# Tuning a minibinder against an Undibacterium effector binding domain

The target is an effector binding domain-containing protein from Undibacterium.

Target sequence: MKQQQIAGFYVSGPCVRTTNAAETGPNGRIPGLWGSFFASQPDLSQSMYGVYSHYASDLHGEFNVTAGVKADIDTTPGVHIQSGSYLAFPAQGTMPDAIIQTWQTIWEHFAQQHDYERAYGTDFEEYLGPESGIIYIGIKPRSV

Starting binder sequence: RREEPYTRREAERVVTRVALLALLELKEALGGSPAMREAARAFLAAYEEAVERGMRLRDPEDMERLLRALRERFRAIREEFASR

The two are predicted to dock like this:
């Protein structure tokens, strides 16, 4: 993984509110979200994103998920990816399994102490191809 | 067998996983091609049909057959438009 600065940008697409616990059960909302994204006939020349935002707390609480493409302006429905420092975790392998496995690496990484911690502003997945993606995790200096 | 047909959420769960991979394969093959818009419409139509047909099923083996057919349909769409 690699730390980098990200200039903020807009992602246009539908959104749901959910929890990680809900997504492991039969009433998970993320598959329907991607269905709504497909139905919107998005500009597929742009990279596809999954954006996690509006966290109620941490990984255990509610959050928004937006499935979309980069947009030139703020749109509704849509979300702004915050400018800031991110850790980029490459996801290599067949989608979506590679993304799922990379999230487990991310959770293990942040279970250890570092001089940074998760910001819980925006986190996002960039889908580059059928075997390639990147997950970006927003970070901030660790509170003492 | 199931007592009730698959719900929309249940059908979406399995169909979307197939469709997301296929969409990424389509983007890789057609990227900035002028054919991409028409291919995307064909892709969407196949996706919607698969969800609707899945909601009428009660047998997991029938669902598996539906998903296998859908993978083949997505591959055919990709190949047809990539040859243009």
């Amino acid at each position: 993984m690699k730390q980098q600065q990200i200039a903020g940008f807009y992602v246009s697409g539908p959104c749901v509110r959910t929890t990680n616990a809900a997504e492991t059960g039969p009433n998970g909302r993320i598959p329907g979200l991607w269905g709504s994204f497909f139905a919107s006939q998005p500009d597929l020349s742009q990279s596809m994103y999954g954006v996690y935002s509006h966290y109620a707390s941490d990984l255990h609480g509610e959050f928004n998920v937006t499935a979309g493409v980069k947009a030139d302006i703020d749109t509704t429905p849509g979300v702004h990816i915050q400018s800031g420092s991110y850790l980029a975790f490459p996801a290599q392998g067949t989608m979506p399994d590679a993304i799922i496995q990379t999230w487990q690496t991310i959770w293990e990484h942040f279970a250890q102490q570092h001089d940074y911690e998760r910001a819980y502003g925006t986190d996002f997945e960039e889908y580059l191809g059928p075997e390639s993606g990147i997950i970006y995790i927003g970070i901030k200096p660790r509170s003492v | 067998r199931r007592e009730e047909p698959y719900t929309r959420r249940e059908a979406e769960r399995v169909v979307t996983r197939v469709a997301l991979l296929a969409l990424l394969e389509l983007k890789e093959a057609l990227g900035g091609s002028p054919a991409m818009r028409e291919a995307a419409r064909a892709f969407l139509a196949a996706y919607e049909e698969a969800v609707e047909r899945g909601m009428r099923l009660r047998d997991p083996e029938d669902m598996e057959r539906l998903l296998r057919a859908l993978r083949e349909r997505f591959r055919a769409i990709r190949e047809e438009f990539a040859s243009r």

All structures and binding changes here are computed predictions, not measurements.

## Positions on the two binder helices

Round 1. Introducing L21K and M36Q is predicted to lower binding sharply. In the parent (the best design so far), L21 on helix 1 rests against target T94 and P130, and M36 on helix 2 touches target L44. Both greasy side chains become polar, and the model finds no reliable pose. This pair alone cannot show which mutation is responsible.

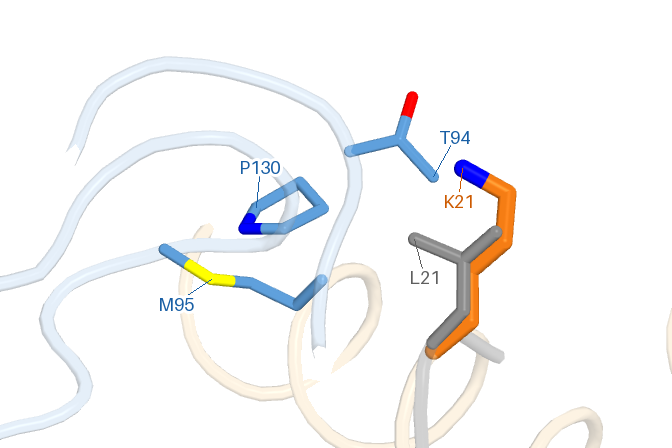
L21K near target T94, M95 and P130, with the old side chain gray, the new one orange and target residues blue. Throughout, dashed lines are the polar contacts of just the one model drawn; a bond that most other predictions lack is treated as absent in the text.

Round 2. The likely effect of E52D is that binding gets much stronger. Neither side chain at this helix 2 position holds a steady contact with the target. Elsewhere, binder K27 gains packing against target L44, while the binder's own L44 loses target Q41. These small shifts do not explain the gain. E52D joins the parent.

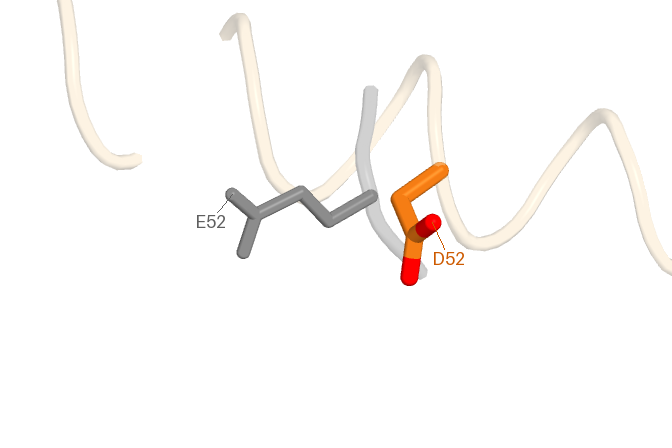
E52D, with no target residue close enough to draw.

## Helix 1 against target P96 and P130

Round 3. Consider E10Q with L24R. Relative to the parent, predicted affinity is greatly lowered, and no dependable pose emerges. Binder E10 only grazes target P26, whereas L24 nestles among target M48, M95, Y127, G129 and P130. Burying a charge in that largely nonpolar pocket is the likelier problem, though the mutations are not separated.

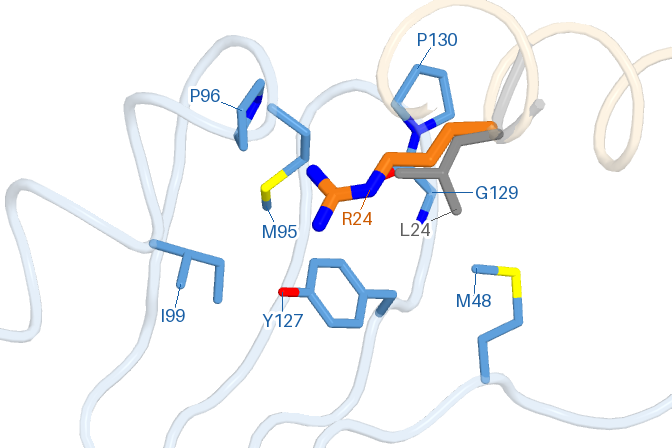
L24R laid onto the parent's pose, among target M48, M95, Y127, G129 and P130.

Round 4. In this binder, R17V strongly reduces modelled binding. The parent's arginine lies against target P96 and forms a salt bridge with target D97. Valine, short and uncharged, keeps neither contact, which probably accounts for the drop. Binder R9 also loses its hold on target N27, and new packing by binder T16, M36 and A40 does not compensate.

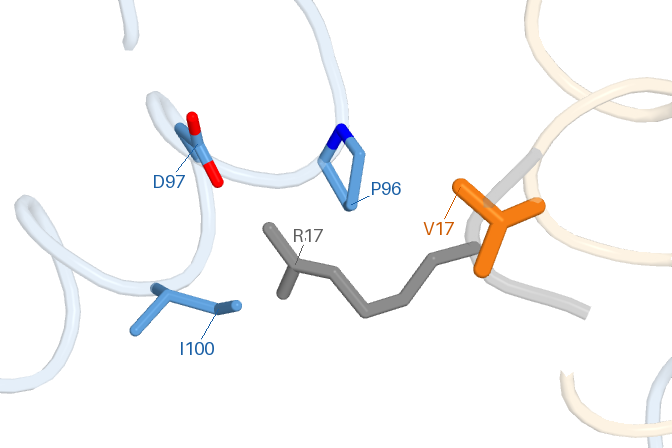
R17V beside target P96, D97 and I100.

Round 5. L21K alone is expected to leave affinity about intact. Lysine gives up leucine's contact with target T94, keeps P130 and adds a salt bridge to target E131, apparently an even trade. This points to M36Q as the trouble in round 1, although that parent lacked E52D. The mutation is not kept.

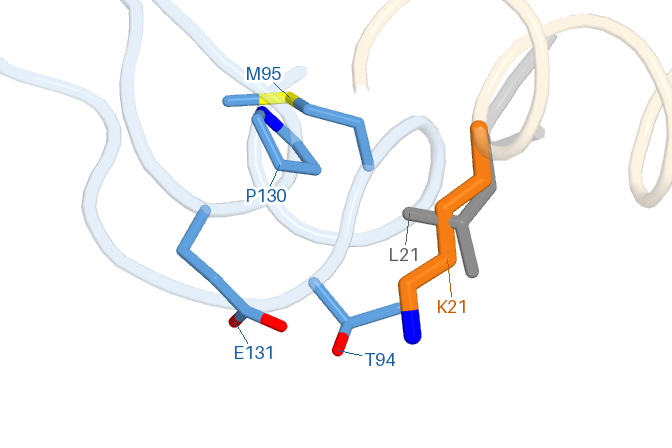
L21K among target T94, M95, P130 and E131.

Round 6. Introducing R17K leaves predicted binding essentially unchanged. Like arginine, lysine lays its long chain against target P96 and pairs with D97. Reach and positive charge seem to matter more here than the particular end group. The parent keeps R17.

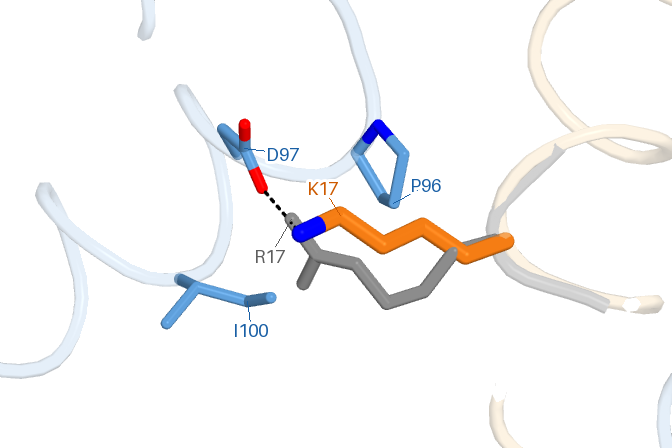
R17K beside target P96, D97 and I100.

## Around target L44 and M48

Round 7. The likely effect of K27R is that binding gets neither stronger nor weaker. Both side chains donate hydrogen bonds to the backbone of target L44 and Q46 and lean on target L44 and M48. Arginine also reaches the backbone of target Y127, but the extra bond brings no evident benefit, so K27 stays.

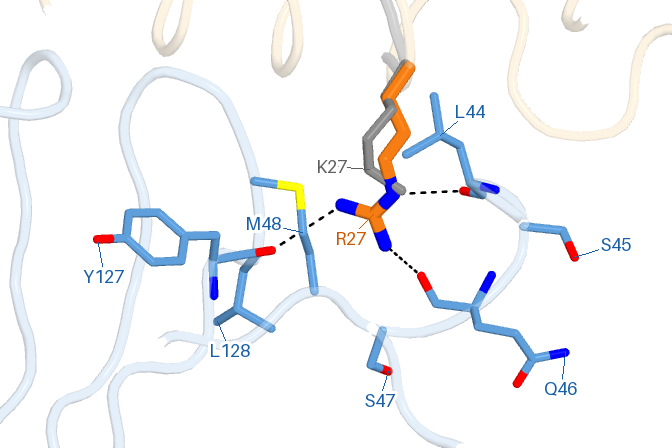
K27R near target L44, Q46, M48 and Y127.

Round 8. Consider M36E. Predicted affinity falls far below the parent's, and the binder has no well-defined pose. Methionine offers target L44 a flexible, nonpolar partner, whereas glutamate brings a charge that prefers water. Together with round 1, this suggests that position 36 tolerates polar side chains poorly.

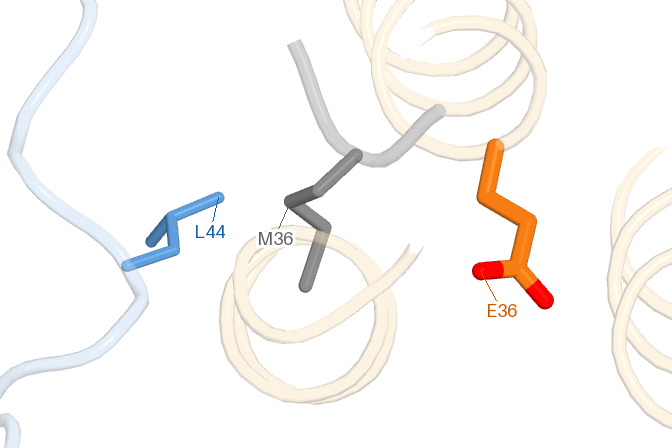
M36E laid onto the parent's pose, next to target L44.

Round 9. In this binder, E10N with L23A greatly reduces computed binding. On helix 1, L23 spans target F38, L44 and M48, while alanine reaches only F38. N10 loses the parent's faint touch on target P26. The pose shifts, and binder T16 loses its packing and backbone hydrogen bond with target P31. The emptied hydrophobic space is a plausible cause, but E10N may contribute.

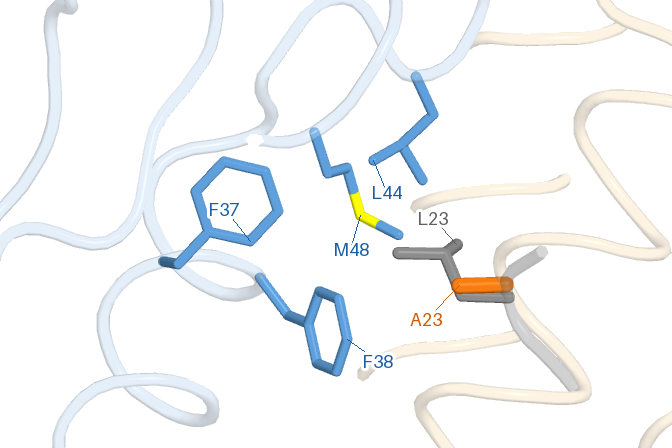
L23A facing target F37, F38, L44 and M48.

Round 10. L23N is expected to lower affinity steeply. Asparagine also retains only target F38, and binder K27 loses its hydrogen bond to the backbone of target L44. This single mutation isolates position 23, which appears to need enough nonpolar bulk to reach target L44 and M48.

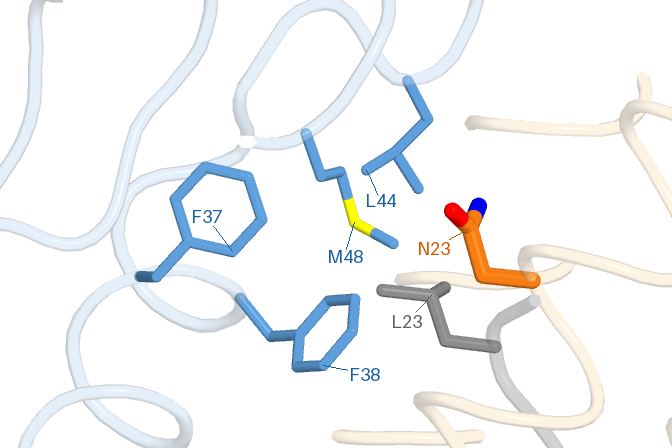
L23N facing target F37, F38, L44 and M48.

## The contacts with target F38, P96 and P130

Round 11. Introducing R17N and L44M lowers predicted binding. At binder position 44, on helix 2, methionine touches target F38 and A39 just as leucine does. N17 still meets target P96 but has no charge to pair with D97. The missing salt bridge is the more obvious suspect, though neither mutation is tested alone.

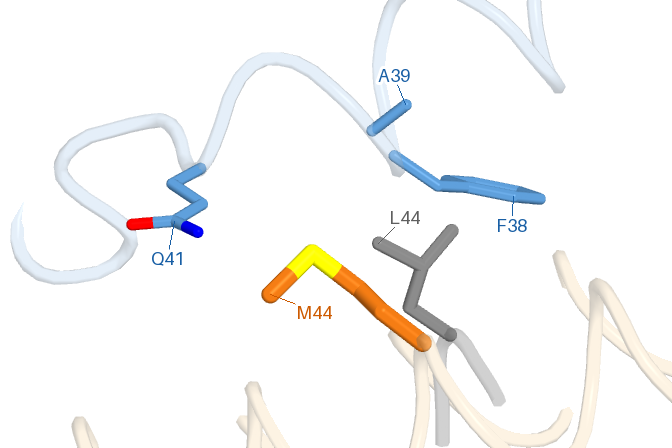
Binder L44M near target F38, A39 and Q41.

Round 12. The likely effect of E28Q is that binding gets much weaker. Both side chains touch target P130, yet the pose moves. Binder T16 and L20 gain packing on target F38, T16 also meets target G35, and binder R9 pulls away from target N27 and R29. The contact at position 28 does not explain why so modest a change costs so much.

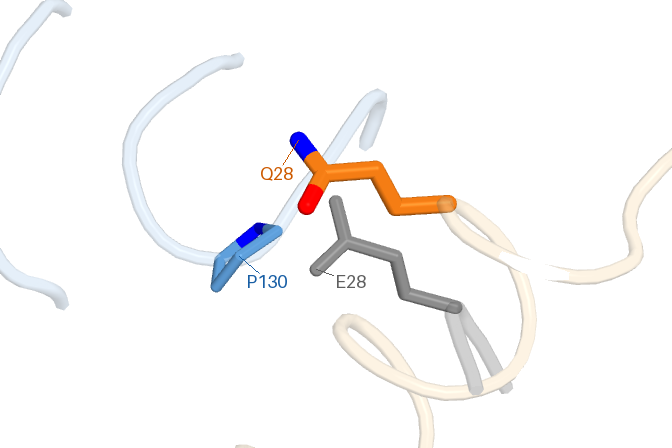
E28Q beside target P130.

Round 13. Consider R17S with A19M. Relative to the parent, modelled affinity is sharply lowered. Serine keeps target P96 but forfeits the D97 salt bridge. M19 touches target F38, as alanine does, while binder Y47 loses F38, A40 gains it, and T16 loses target W34. Crowding by the larger methionine may add to the cost of the lost charge, but the two effects cannot be separated.

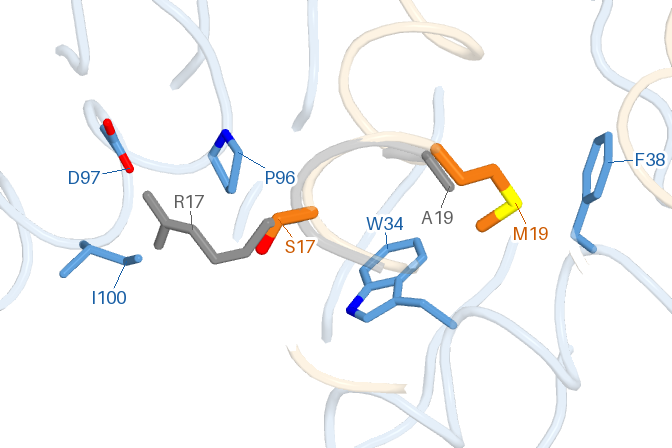
R17S and A19M near target W34, F38, P96 and D97.

Round 14. In this binder, L21K with L23Y boosts predicted binding. Tyrosine preserves leucine's contacts with target F38, L44 and M48 and extends to F37, so its broad ring seems to fill this hydrophobic patch more completely. K21 keeps target T94, loses P130 and this time makes no salt bridge. Because L21K alone is neutral on the same parent, L23Y probably supplies the gain. Both mutations carry forward.

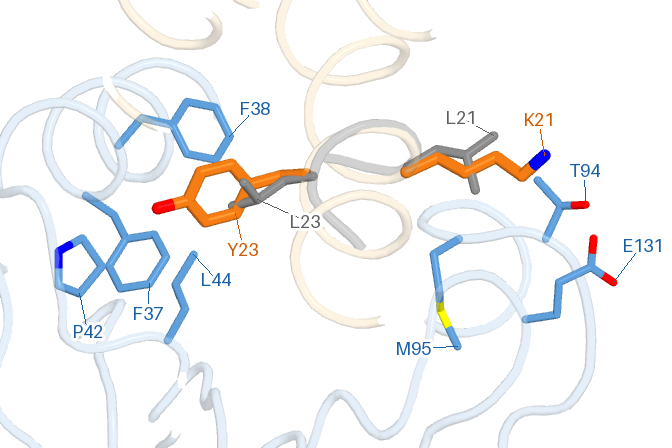
L23Y and L21K with target F37, F38, L44, T94, M95 and E131.

## The target's W34 to F38 helix and the surrounding loops

Round 15. E25W with Y47E is expected to lower affinity drastically, and the model settles on no convincing pose. In the parent, E25 touches target P130, and Y47 on helix 2 covers target G35 and F38. Swapping that ring for a carboxylate could spoil the packing, and a bulky tryptophan could crowd the P130 loop. Either or both may be at fault.

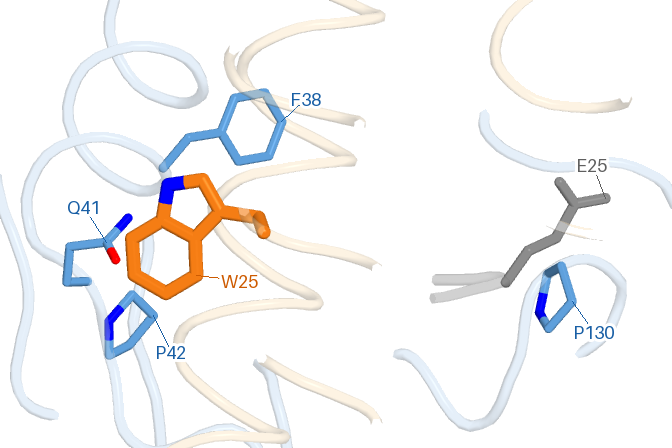
E25W laid onto the parent's pose, with target F38, Q41, P42 and P130.

Round 16. Introducing L20I and R37T lowers predicted binding. Binder L20 lies against target W34, F38 and P96. Isoleucine, which branches closer to the backbone, misses F38. T37 loses the marginal contact that binder R37 makes with target Q41. A poorer fit at position 20 seems the likelier cause, though it is not isolated.

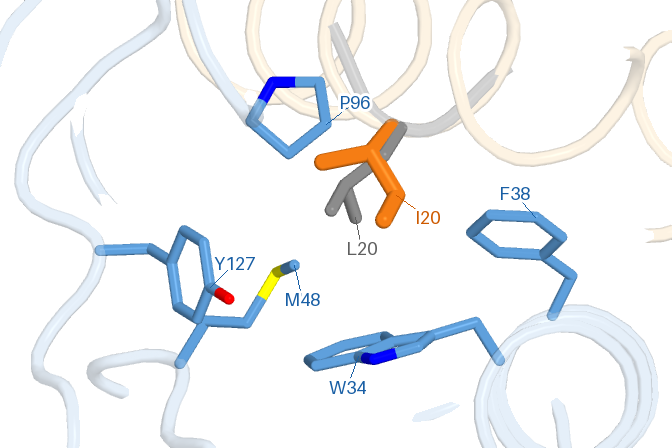
L20I among target W34, F38, M48, P96 and Y127.

Round 17. The likely effect of R9Q with E28M is that binding stays about the same. Q9 still touches target N27 and gives up arginine's hydrogen bond to its backbone, but it also removes a positive charge from beside target R29. These effects may cancel. M28 rests on target P130 as glutamate does, so the round 12 result is unlikely to reflect a strict need for negative charge. Neither mutation is kept.

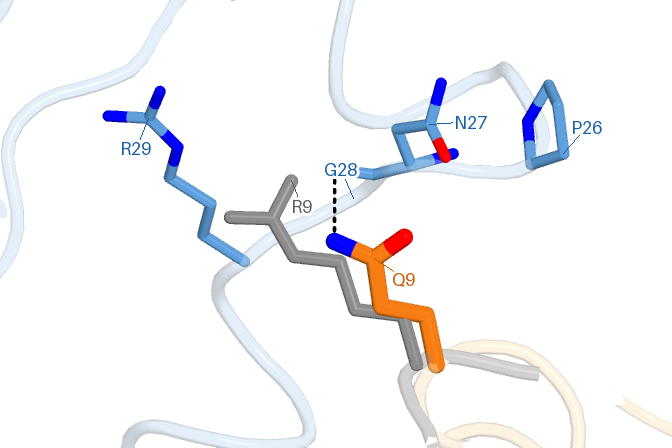
R9Q beside target P26, N27, G28 and R29.

## What this target wants from a binder

The best design is the one from round 14, carrying L21K, L23Y and E52D. It has a confidently modelled interface and is predicted to bind far better than the starting binder.

Final binder sequence: RREEPYTRREAERVVTRVALKAYLELKEALGGSPAMREAARAFLAAYEEAVDRGMRLRDPEDMERLLRALRERFRAIREEFASR

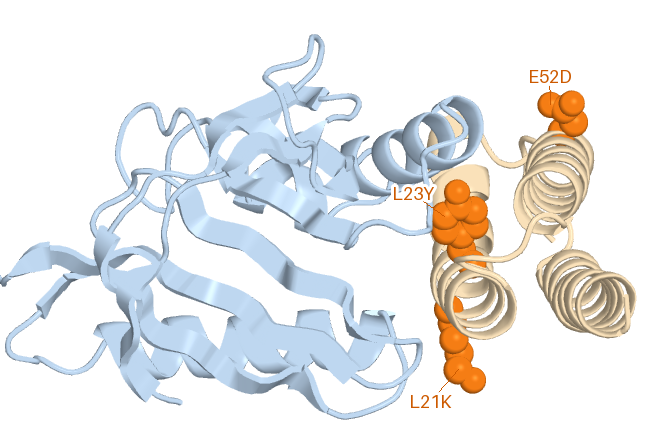
The final complex, with the target pale blue, the binder pale orange and the side chains that differ from the start as orange spheres.

The predictions favor a broad hydrophobic face on binder helix 1: leucine at 20 against target W34, F38 and P96, a large side chain at 23 across target F37, F38, L44 and M48, and leucine at 24 in the pocket by target M95 and Y127. Tyrosine is the best residue tried at 23. Helix 2 extends this face with M36 against target L44 and with F43, L44 and Y47 around target F38, although support for the individual residues at 20, 24 and 47 comes only from paired mutations.

At the edges, the predictions favor arginine or lysine at binder position 17 to pair with target D97, and either one at 27 to hydrogen bond to the backbone of target L44 and Q46. Position 21 accepts leucine or lysine. Aspartate is preferred to glutamate at 52, for reasons the contacts do not reveal.

The changes they disfavor are short, uncharged residues at 17, alanine or asparagine at 23, polar residues at 36, glutamine at 28 and, less certainly, charges at 24 or 47.